# Refining a two-helix minibinder against sigma-70 region 4

The target was region 4 of sigma-70, a bacterial transcription initiation factor, and the binder was a 78-residue miniprotein.

Target sequence: MTSKEYLNQAYRLDKRIKADLEDVENLRALASSVSSPRFDIERVQTSRNHEASFVRSLTKIMDLEAKINDELTLLISLKEQMLEMISELENMDEQMVLRYRYLKNMTWEEIGRELHAGKTTIIRWHEKAIKNAVLPENPIWL

Starting design: DELQFLFAAFFFVFFSAILLLRDILFNVFDDDDDDGDGSSPTTEAIRRYIRFYNGFLRDFRRFLRRLRRRARRRRRRR

Co-folded model of the target and the binder:
């Protein structure tokens, strides 16, 4: 596993969390839209079905929320380890490029504006930073 | 009805809290006041909140199972 692959794990995990949050919202919206009563004779028997369906939907949402909690806990631990790795770099420009790129998910153009350097310079600093970075002893692996 | 309202409020709070915690997490590692300790008071607070919430989820599942068993017993008494 390369240093670049290790650092990119945070981005992939964040995308997974975002997708899971969208799934929670979709399930919540579906549960909230569970049918308005229709005015016909058979509506009485559906109230028991609504209760059972509501509990099942709630269980699915709770399972997904627990998954998101686990993912967020893992993301925190990963970013802490990444910061330790990045902090070992002696060159401050290299350190800041990795921080902005992999902890803040900034584009090369955004990093250039923050560091007052052209995109080409930012990319060169990134290349040197990756070359100089040393993986932690027990890297978190997704 | 009351149970349904509680569940709606609960989900809204959870969704809002997770979005807020995610945004905070992005900004915590931008703070230059950290001494490179690797963990900040904010990340520890986030971890405590997650542990509390996971405990709540576990207890609430247990509560729902008790409600379902009580409902079954009332139906069988007839």
């Amino acid at each position: 596993m390369t240093s670049k692959e290790y650092l990119n794990q945070a981005y992939r995990l964040d995308k997974r969390i975002k997708a899971d949050l969208e799934d929670v919202e979709n399930l919540r919206a579906l549960a909230s839209s569970v049918s308005s009563p229709r005015f016909d004779i058979e509506r009485v028997q559906t109230s028991r079905n609504h209760e059972a369906s509501f509990v099942r939907s709630l269980t699915k949402i709770m399972d997904l929320e627990a998954k998101i909690n686990d993912e967020l806990t893992l993301l925190i631990s990963l970013k802490e380890q990444m910061l330790e790795m990045i902090s070992e770099l002696e060159n401050m420009d290299e350190q800041m490029v990795l921080r902005y790129r992999y902890l803040k998910n900034m584009t090369w153009e955004e990093i250039g504006r923050e560091l007052h350097a052209g995109k080409t310079t930012i990319i060169r600093w990134h290349e040197k930073a990756i070359k100089n970075a040393v993986l932690p002893e027990n890297p978190i692996w997704l | 009805d009351e149970l349904q309202f509680l569940f709606a409020a609960f989900f809204f709070v959870f969704f809002s809290a997770i979005l807020l915690l995610r945004d905070i997490l992005f900004n915590v590692f931008d703070d230059d006041d950290d001494d490179g300790d690797g963990s900040s008071p904010t990340t520890e607070a986030i971890r405590r909140y997650i542990r509390f919430y996971n405990g709540f989820l576990r207890d609430f599942r247990r509560f729902l199972r008790r409600l379902r068993r009580r409902a079954r017993r009332r139906r069988r008494r007839r």

The binder laid two helices across a largely helical surface. Helix 1 ran from the target's Phe54 and Leu58 past Leu21 to Asp14, and the connecting loop met the target's Lys79 and Lys104. Helix 2 returned along the target's Ile76, Asn69 and Met62.

All structures and outcomes here came from computer models, and none was checked by experiment. Each round made substitutions in the parent sequence, the best design up to that point, and was judged against it.

## Round 1: R22E and R61K

The binder's Arg22 formed a salt bridge with the target's Asp14, while its Arg61 paired with target Asp63 and hydrogen-bonded to the Met62 backbone. Together, R22E and R61K were predicted to be very harmful and were dropped. No reliable binding mode emerged. Glutamate facing Asp14 may have turned attraction into repulsion, though neither change was tried alone.

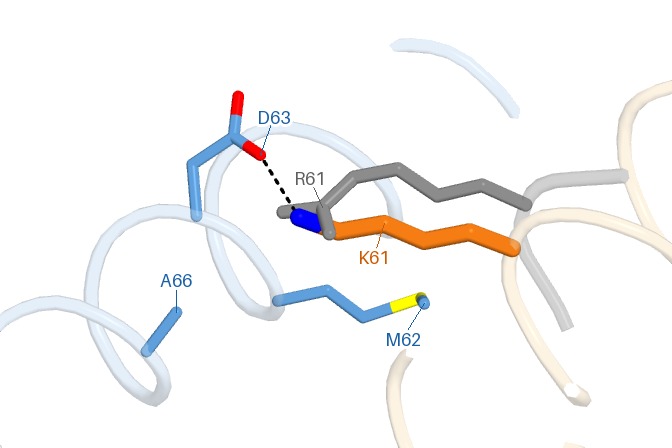
R61K near target Met62, Asp63 and Ala66, with the old side chain gray, the new one orange and target residues blue. Throughout, dashed lines are the polar contacts of just the one model drawn; the text goes by what most predictions agree on, which may be fewer bonds.

## Round 2: F7L and F26V

In helix 1, Phe7 lay against the target's Phe54 and Leu58, and Phe26 against its Asp14. The modelled effect of F7L with F26V was harmless, and the parent sequence stayed. Leu7 still reached target Phe54, while Val26 only grazed its neighbours, suggesting that neither ring was essential.

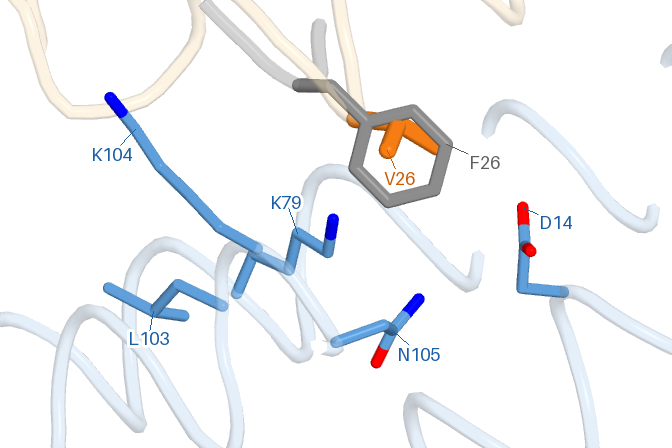
F26V beside target Asp14, Lys79, Leu103 and Lys104.

## Round 3: R47F and L64T

Arg47, in the binder's second helix, rested on target Ile76, hydrogen-bonded to Ser77 and formed a salt bridge with Glu80. Binder Leu64 only brushed target Leu58 and Met62. R47F with L64T was predicted to be severely harmful and was discarded. The complex could not be modelled confidently, plausibly because phenylalanine can supply neither of arginine's polar interactions.

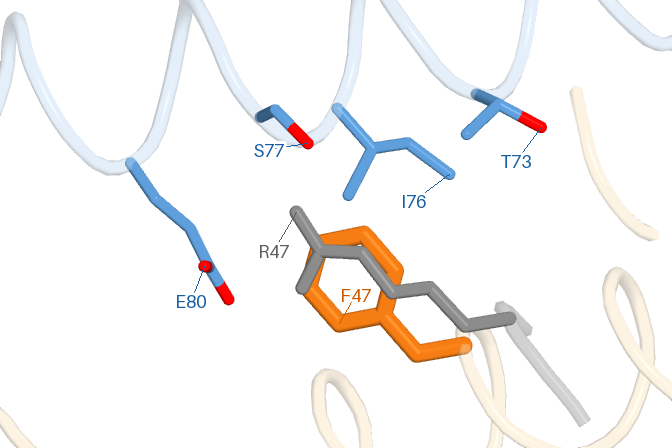
R47F among target Thr73, Ile76, Ser77 and Glu80.

## Round 4: F10Y and L25T

The binder's Phe10 had no consistent partner, whereas its Leu25 sat on target Leu75 and Ile76. F10Y and L25T came out as harmless in the prediction, but were not adopted. Tyr10 skimmed target Glu65, and Thr25 held only Ile76. Threonine's methyl group may have preserved enough nonpolar contact.

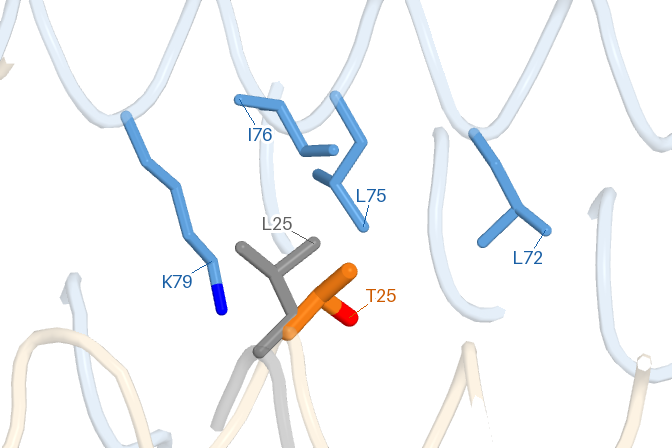
L25T next to target Leu72, Leu75, Ile76 and Lys79.

## Round 5: F15L, D32N and L57F

Binder Phe15 touched target Leu21 and Glu25, the loop's Asp32 lay at the edge of target Arg99, and binder Leu57 fitted against target Met62, Glu65 and Ala66. The prediction for F15L, D32N and L57F was strongly harmful, so the parent sequence stood. No dependable complex formed in the model. A ring at position 57 might have crowded the interface, but the cause remained unresolved.

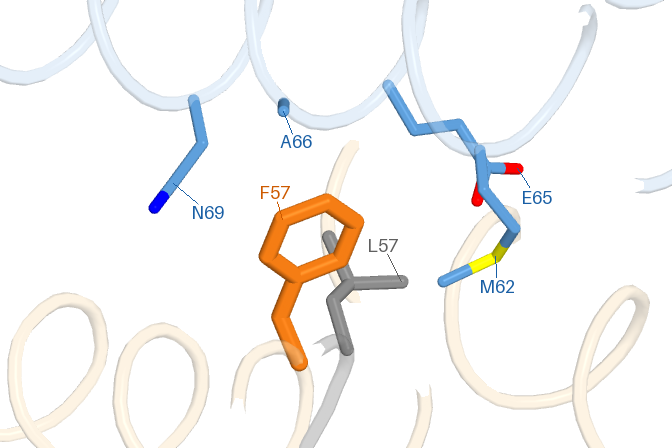
L57F facing target Met62, Glu65, Ala66 and Asn69.

## Round 6: S40R and I50L

In helix 2, Ser40 made no lasting contact, while Ile50 pressed against target Asn69 and Leu72. S40R with I50L was predicted to be helpful, and this variant became the parent sequence. Arg40 also lacked a partner, but Leu50 added target Thr73 and a hydrogen bond to Asn69 involving the backbone. Leucine branches farther from the main chain than isoleucine and may have seated the helix better, although its effect was not isolated.

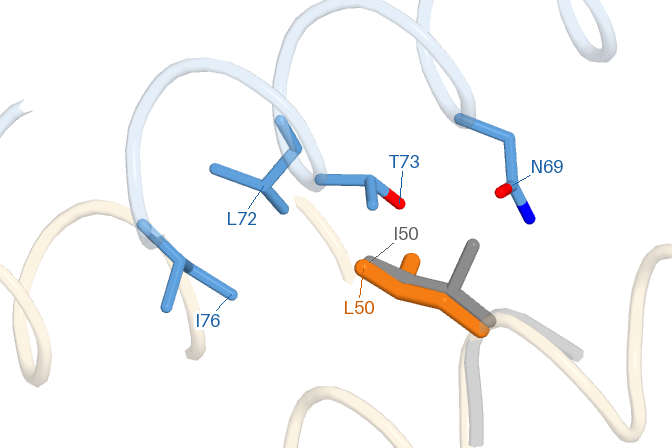
I50L against target Asn69, Leu72, Thr73 and Ile76.

## Round 7: Q4L and R22Y

The binder's Gln4 leaned on target Phe54, and its Arg22 still paired with target Asp14. Q4L and R22Y were together computed to be helpful and were carried forward. Leu4 found no steady partner. Tyr22 hydrogen-bonded to target Asp14 and nestled against Ile17, Lys18, Leu21 and Leu72. Tyrosine probably suited this mixed site because its hydroxyl satisfied the acid while its ring covered nonpolar surface.

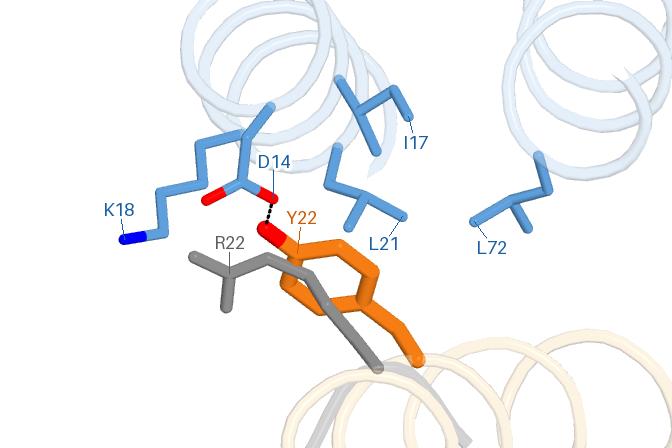
R22Y with target Asp14, Ile17, Lys18, Leu21 and Leu72.

## Round 8: I18L and I46L

Binder Ile18 only just reached target Leu72, and binder Ile46 lay on target Ile76. The models rated I18L plus I46L harmless, leaving the parent sequence unchanged. Leu18 settled onto target Leu72 and Leu46 kept Ile76, so these hydrophobic spots seemed to accept either isomer.

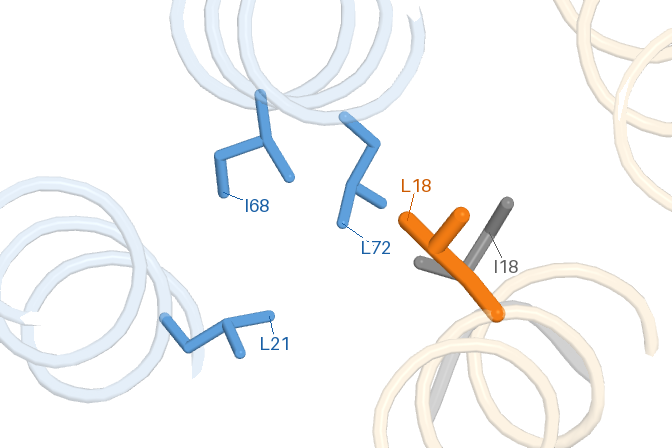
I18L near target Leu21, Ile68 and Leu72.

## Round 9: F29V, L50T and R61E

The binder's loop residue Phe29 lay across target Lys79 and Glu80, its Leu50 against Asn69 and Leu72, and its Arg61 against Met62 and Asp63. F29V, L50T and R61E were predicted to be highly harmful as a set and were rejected. The binder's placement became uncertain. Shrinking two hydrophobic side chains could explain this, and the charge reversal may have contributed.

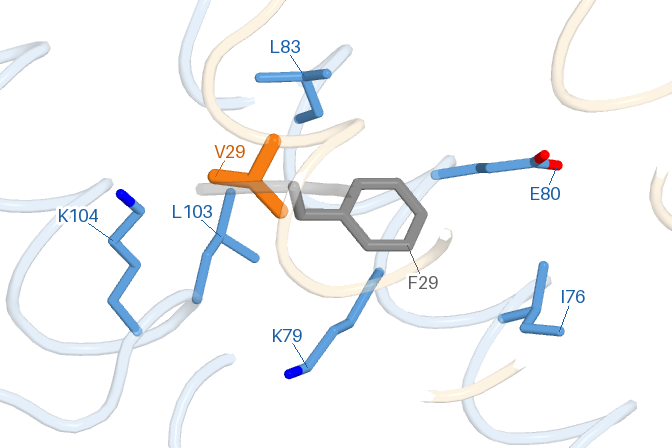
F29V beside target Lys79, Glu80, Leu83 and Leu103.

## Round 10: L19A and Y53P

Binder Leu19 contacted target Leu21, while Tyr53, midway along helix 2, lay against target Glu65 and hydrogen-bonded to it. L19A with Y53P proved very harmful in the prediction and was set aside. No convincing docked structure remained. Proline lacks both tyrosine's hydroxyl and the backbone NH that a helix needs, making it the likelier cause.

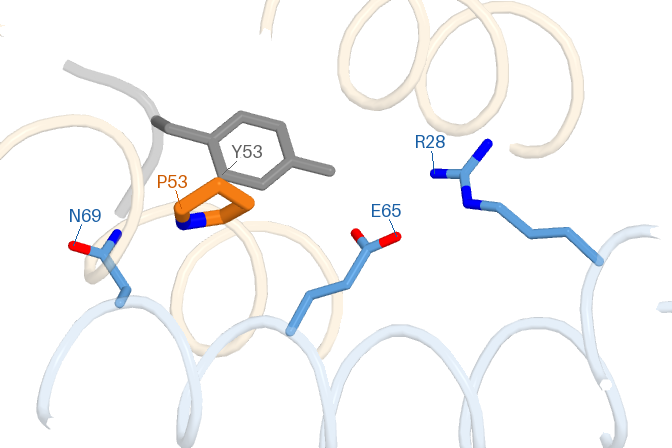
Y53P, overlaid on the parent's pose, near target Arg28, Glu65 and Asn69.

## Round 11: F26Y and F29H

Binder Phe26 lightly touched target Asp14, Lys79 and the stretch around Lys104, while binder Phe29 covered Lys79 and Glu80. F26Y with F29H was predicted to be harmful and was not kept. Tyr26 only grazed target Lys104, and His29 had no stable contact. The smaller, more polar histidine probably matched the aliphatic parts of the target's side chains less well.

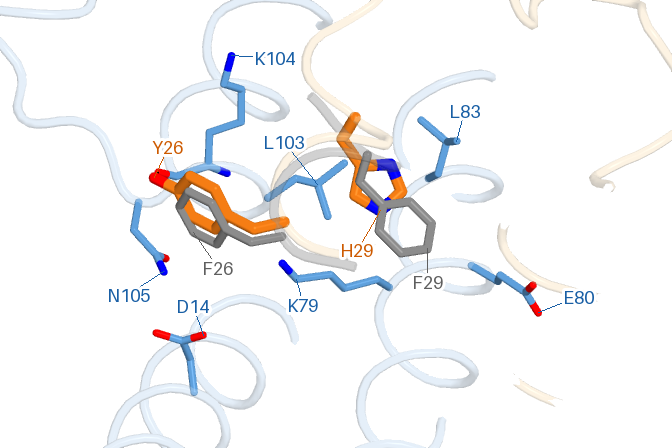
F26Y and F29H near target Asp14, Lys79, Glu80 and Lys104.

## Round 12: F15N and D30E

Binder Phe15 now touched target Leu21, Val24, Arg28 and Glu65, and the loop's Asp30 formed a salt bridge with target Lys104. The computed effect of F15N and D30E was harmful, so the parent sequence remained. Asn15 contacted only target Arg28, while Glu30 stayed on Lys104 but lost the salt bridge. Giving up packing and an ion pair without new hydrogen bonds may have been the cost.

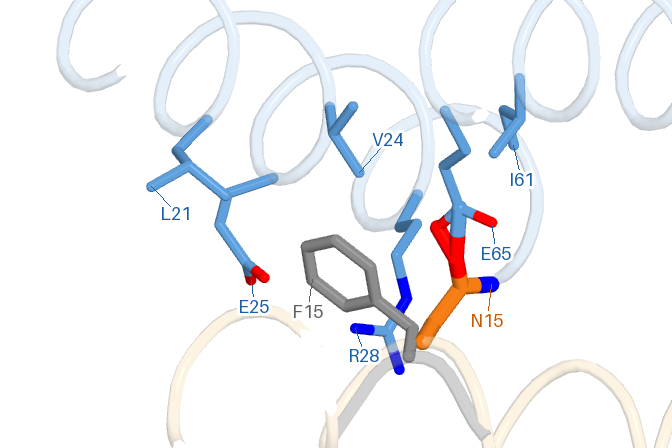
F15N among target Leu21, Val24, Arg28 and Glu65.

## Round 13: L19Y and R61E

The binder's Leu19 rested on target Leu21, and its Arg61 engaged target Met62 and Asp63. L19Y with R61E was predicted to be harmless and was not taken forward. Tyr19 hydrogen-bonded to target Glu25 and the Leu21 backbone, while Glu61 sat near the like-charged Asp63. Gain and loss may have cancelled, or position 61 mattered little. Either way, R61E alone seemed unlikely to explain round 9.

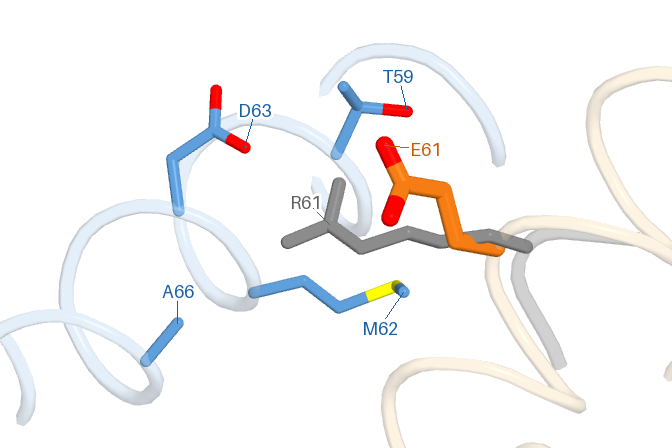
R61E next to target Thr59, Met62, Asp63 and Ala66.

## Round 14: F29Y, R47A and R61Y

Binder Phe29 and Arg47 both contacted target Glu80, the arginine also reaching Ile76 and Ser77, while binder Arg61 paired with Asp63. Modelling found F29Y, R47A and R61Y severely harmful together, and they were discarded. No trustworthy binding arrangement appeared. As in round 3, losing Arg47's polar interactions was a plausible but unproven cause.

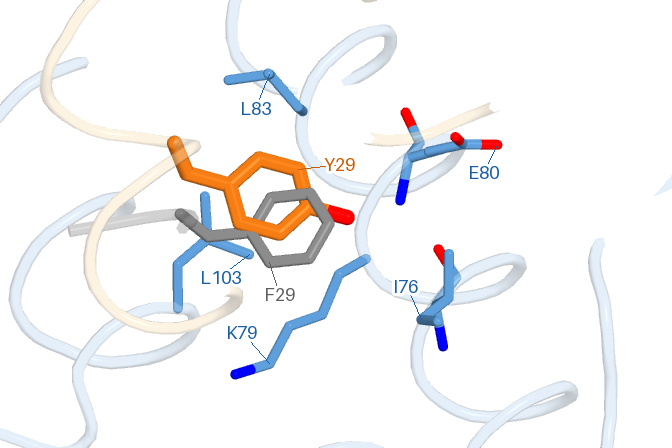
F29Y facing target Ile76, Lys79, Glu80 and Leu83.

## Round 15: F12D, F15S and R68A

Binder Phe12 brushed target Arg28, binder Phe15 spanned Leu21, Val24, Arg28 and Glu65, and binder Arg68 lay on target Val55. F12D, F15S and R68A were predicted to be helpful, giving a new parent sequence. Asp12 formed a salt bridge with target Arg28, Ser15 hydrogen-bonded to Arg28 and Glu65, and Ala68 had no regular partner. This charged patch seemed to reward well-placed polar groups, since Ser15 made bonds that Asn15 had not. The credit belonged to the three substitutions jointly.

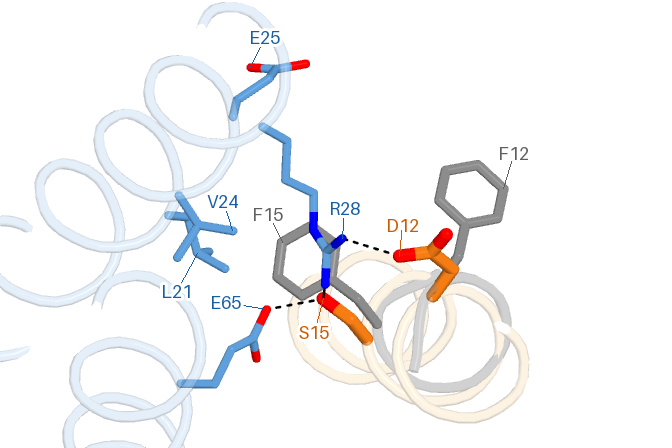
F15S and F12D near target Leu21, Glu25, Arg28 and Glu65.

## Round 16: F7L and R61G

By now binder Phe7 had no steady contact, while binder Arg61 still touched target Met62 and paired with Asp63. The prediction for F7L with R61G was helpful, and both were kept. Leu7 also lacked a partner, and Gly61 scarcely reached target Met62. Elsewhere, binder Leu4, Ile18 and Leu64 gained contacts with target Val55, Leu72 and Leu58, respectively. The helices may have settled differently, but the substituted residues' own contacts did not explain the gain.

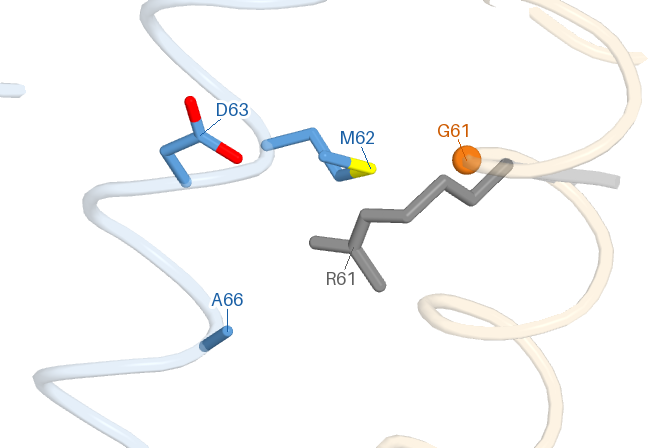
R61G beside target Met62, Asp63 and Ala66.

## The resulting design

The best design came from round 16 and carried Q4L, F7L, F12D, F15S, R22Y, S40R, I50L, R61G and R68A. It was predicted to be far better than the start, with a confidently modelled interface.

Final sequence: DELLFLLAAFFDVFSSAILLLYDILFNVFDDDDDDGDGSRPTTEAIRRYLRFYNGFLRDFGRFLRRLARRARRRRRRR

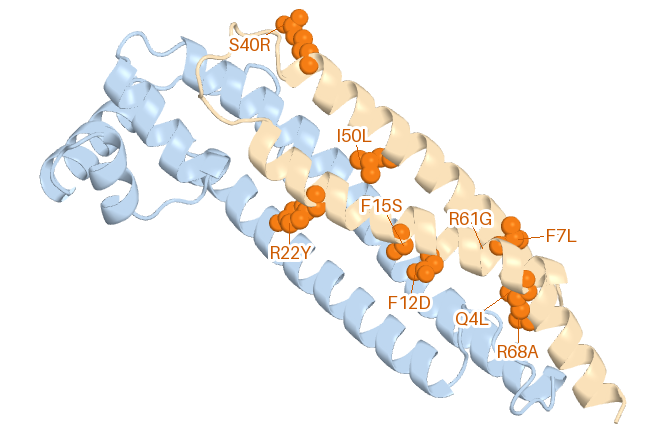
The whole final complex, with the target pale blue, the binder pale orange and side chains that differ from the start as orange spheres.

## What this target wants from a binder

The predictions favored hydrophobic side chains along the target's nonpolar ridge: binder Leu4, Phe11, Leu57 and Leu64 over the stretch from Phe54 to Met62, and binder Ile18, Leu25, Ile46 and Leu50 around Leu72 and Ile76. Phenylalanine was favored at binder position 29, against target Lys79 and Glu80.

At charged sites, the models favored matched polar partners: binder Asp12 and Ser15 at target Arg28 and Glu65, Tyr53 at Glu65, Arg47 at Ser77 and Glu80, and Asp30 at Lys104. Binder Tyr22 served both purposes, bonding to target Asp14 while covering Ile17 and Leu21. The salt bridge from binder position 61 appeared dispensable.

The predictions disfavored variants that replaced the binder's Arg47 or Phe29, put an acid opposite target Asp14, or introduced proline into helix 2. Because every round combined substitutions, each of these preferences remained an inference.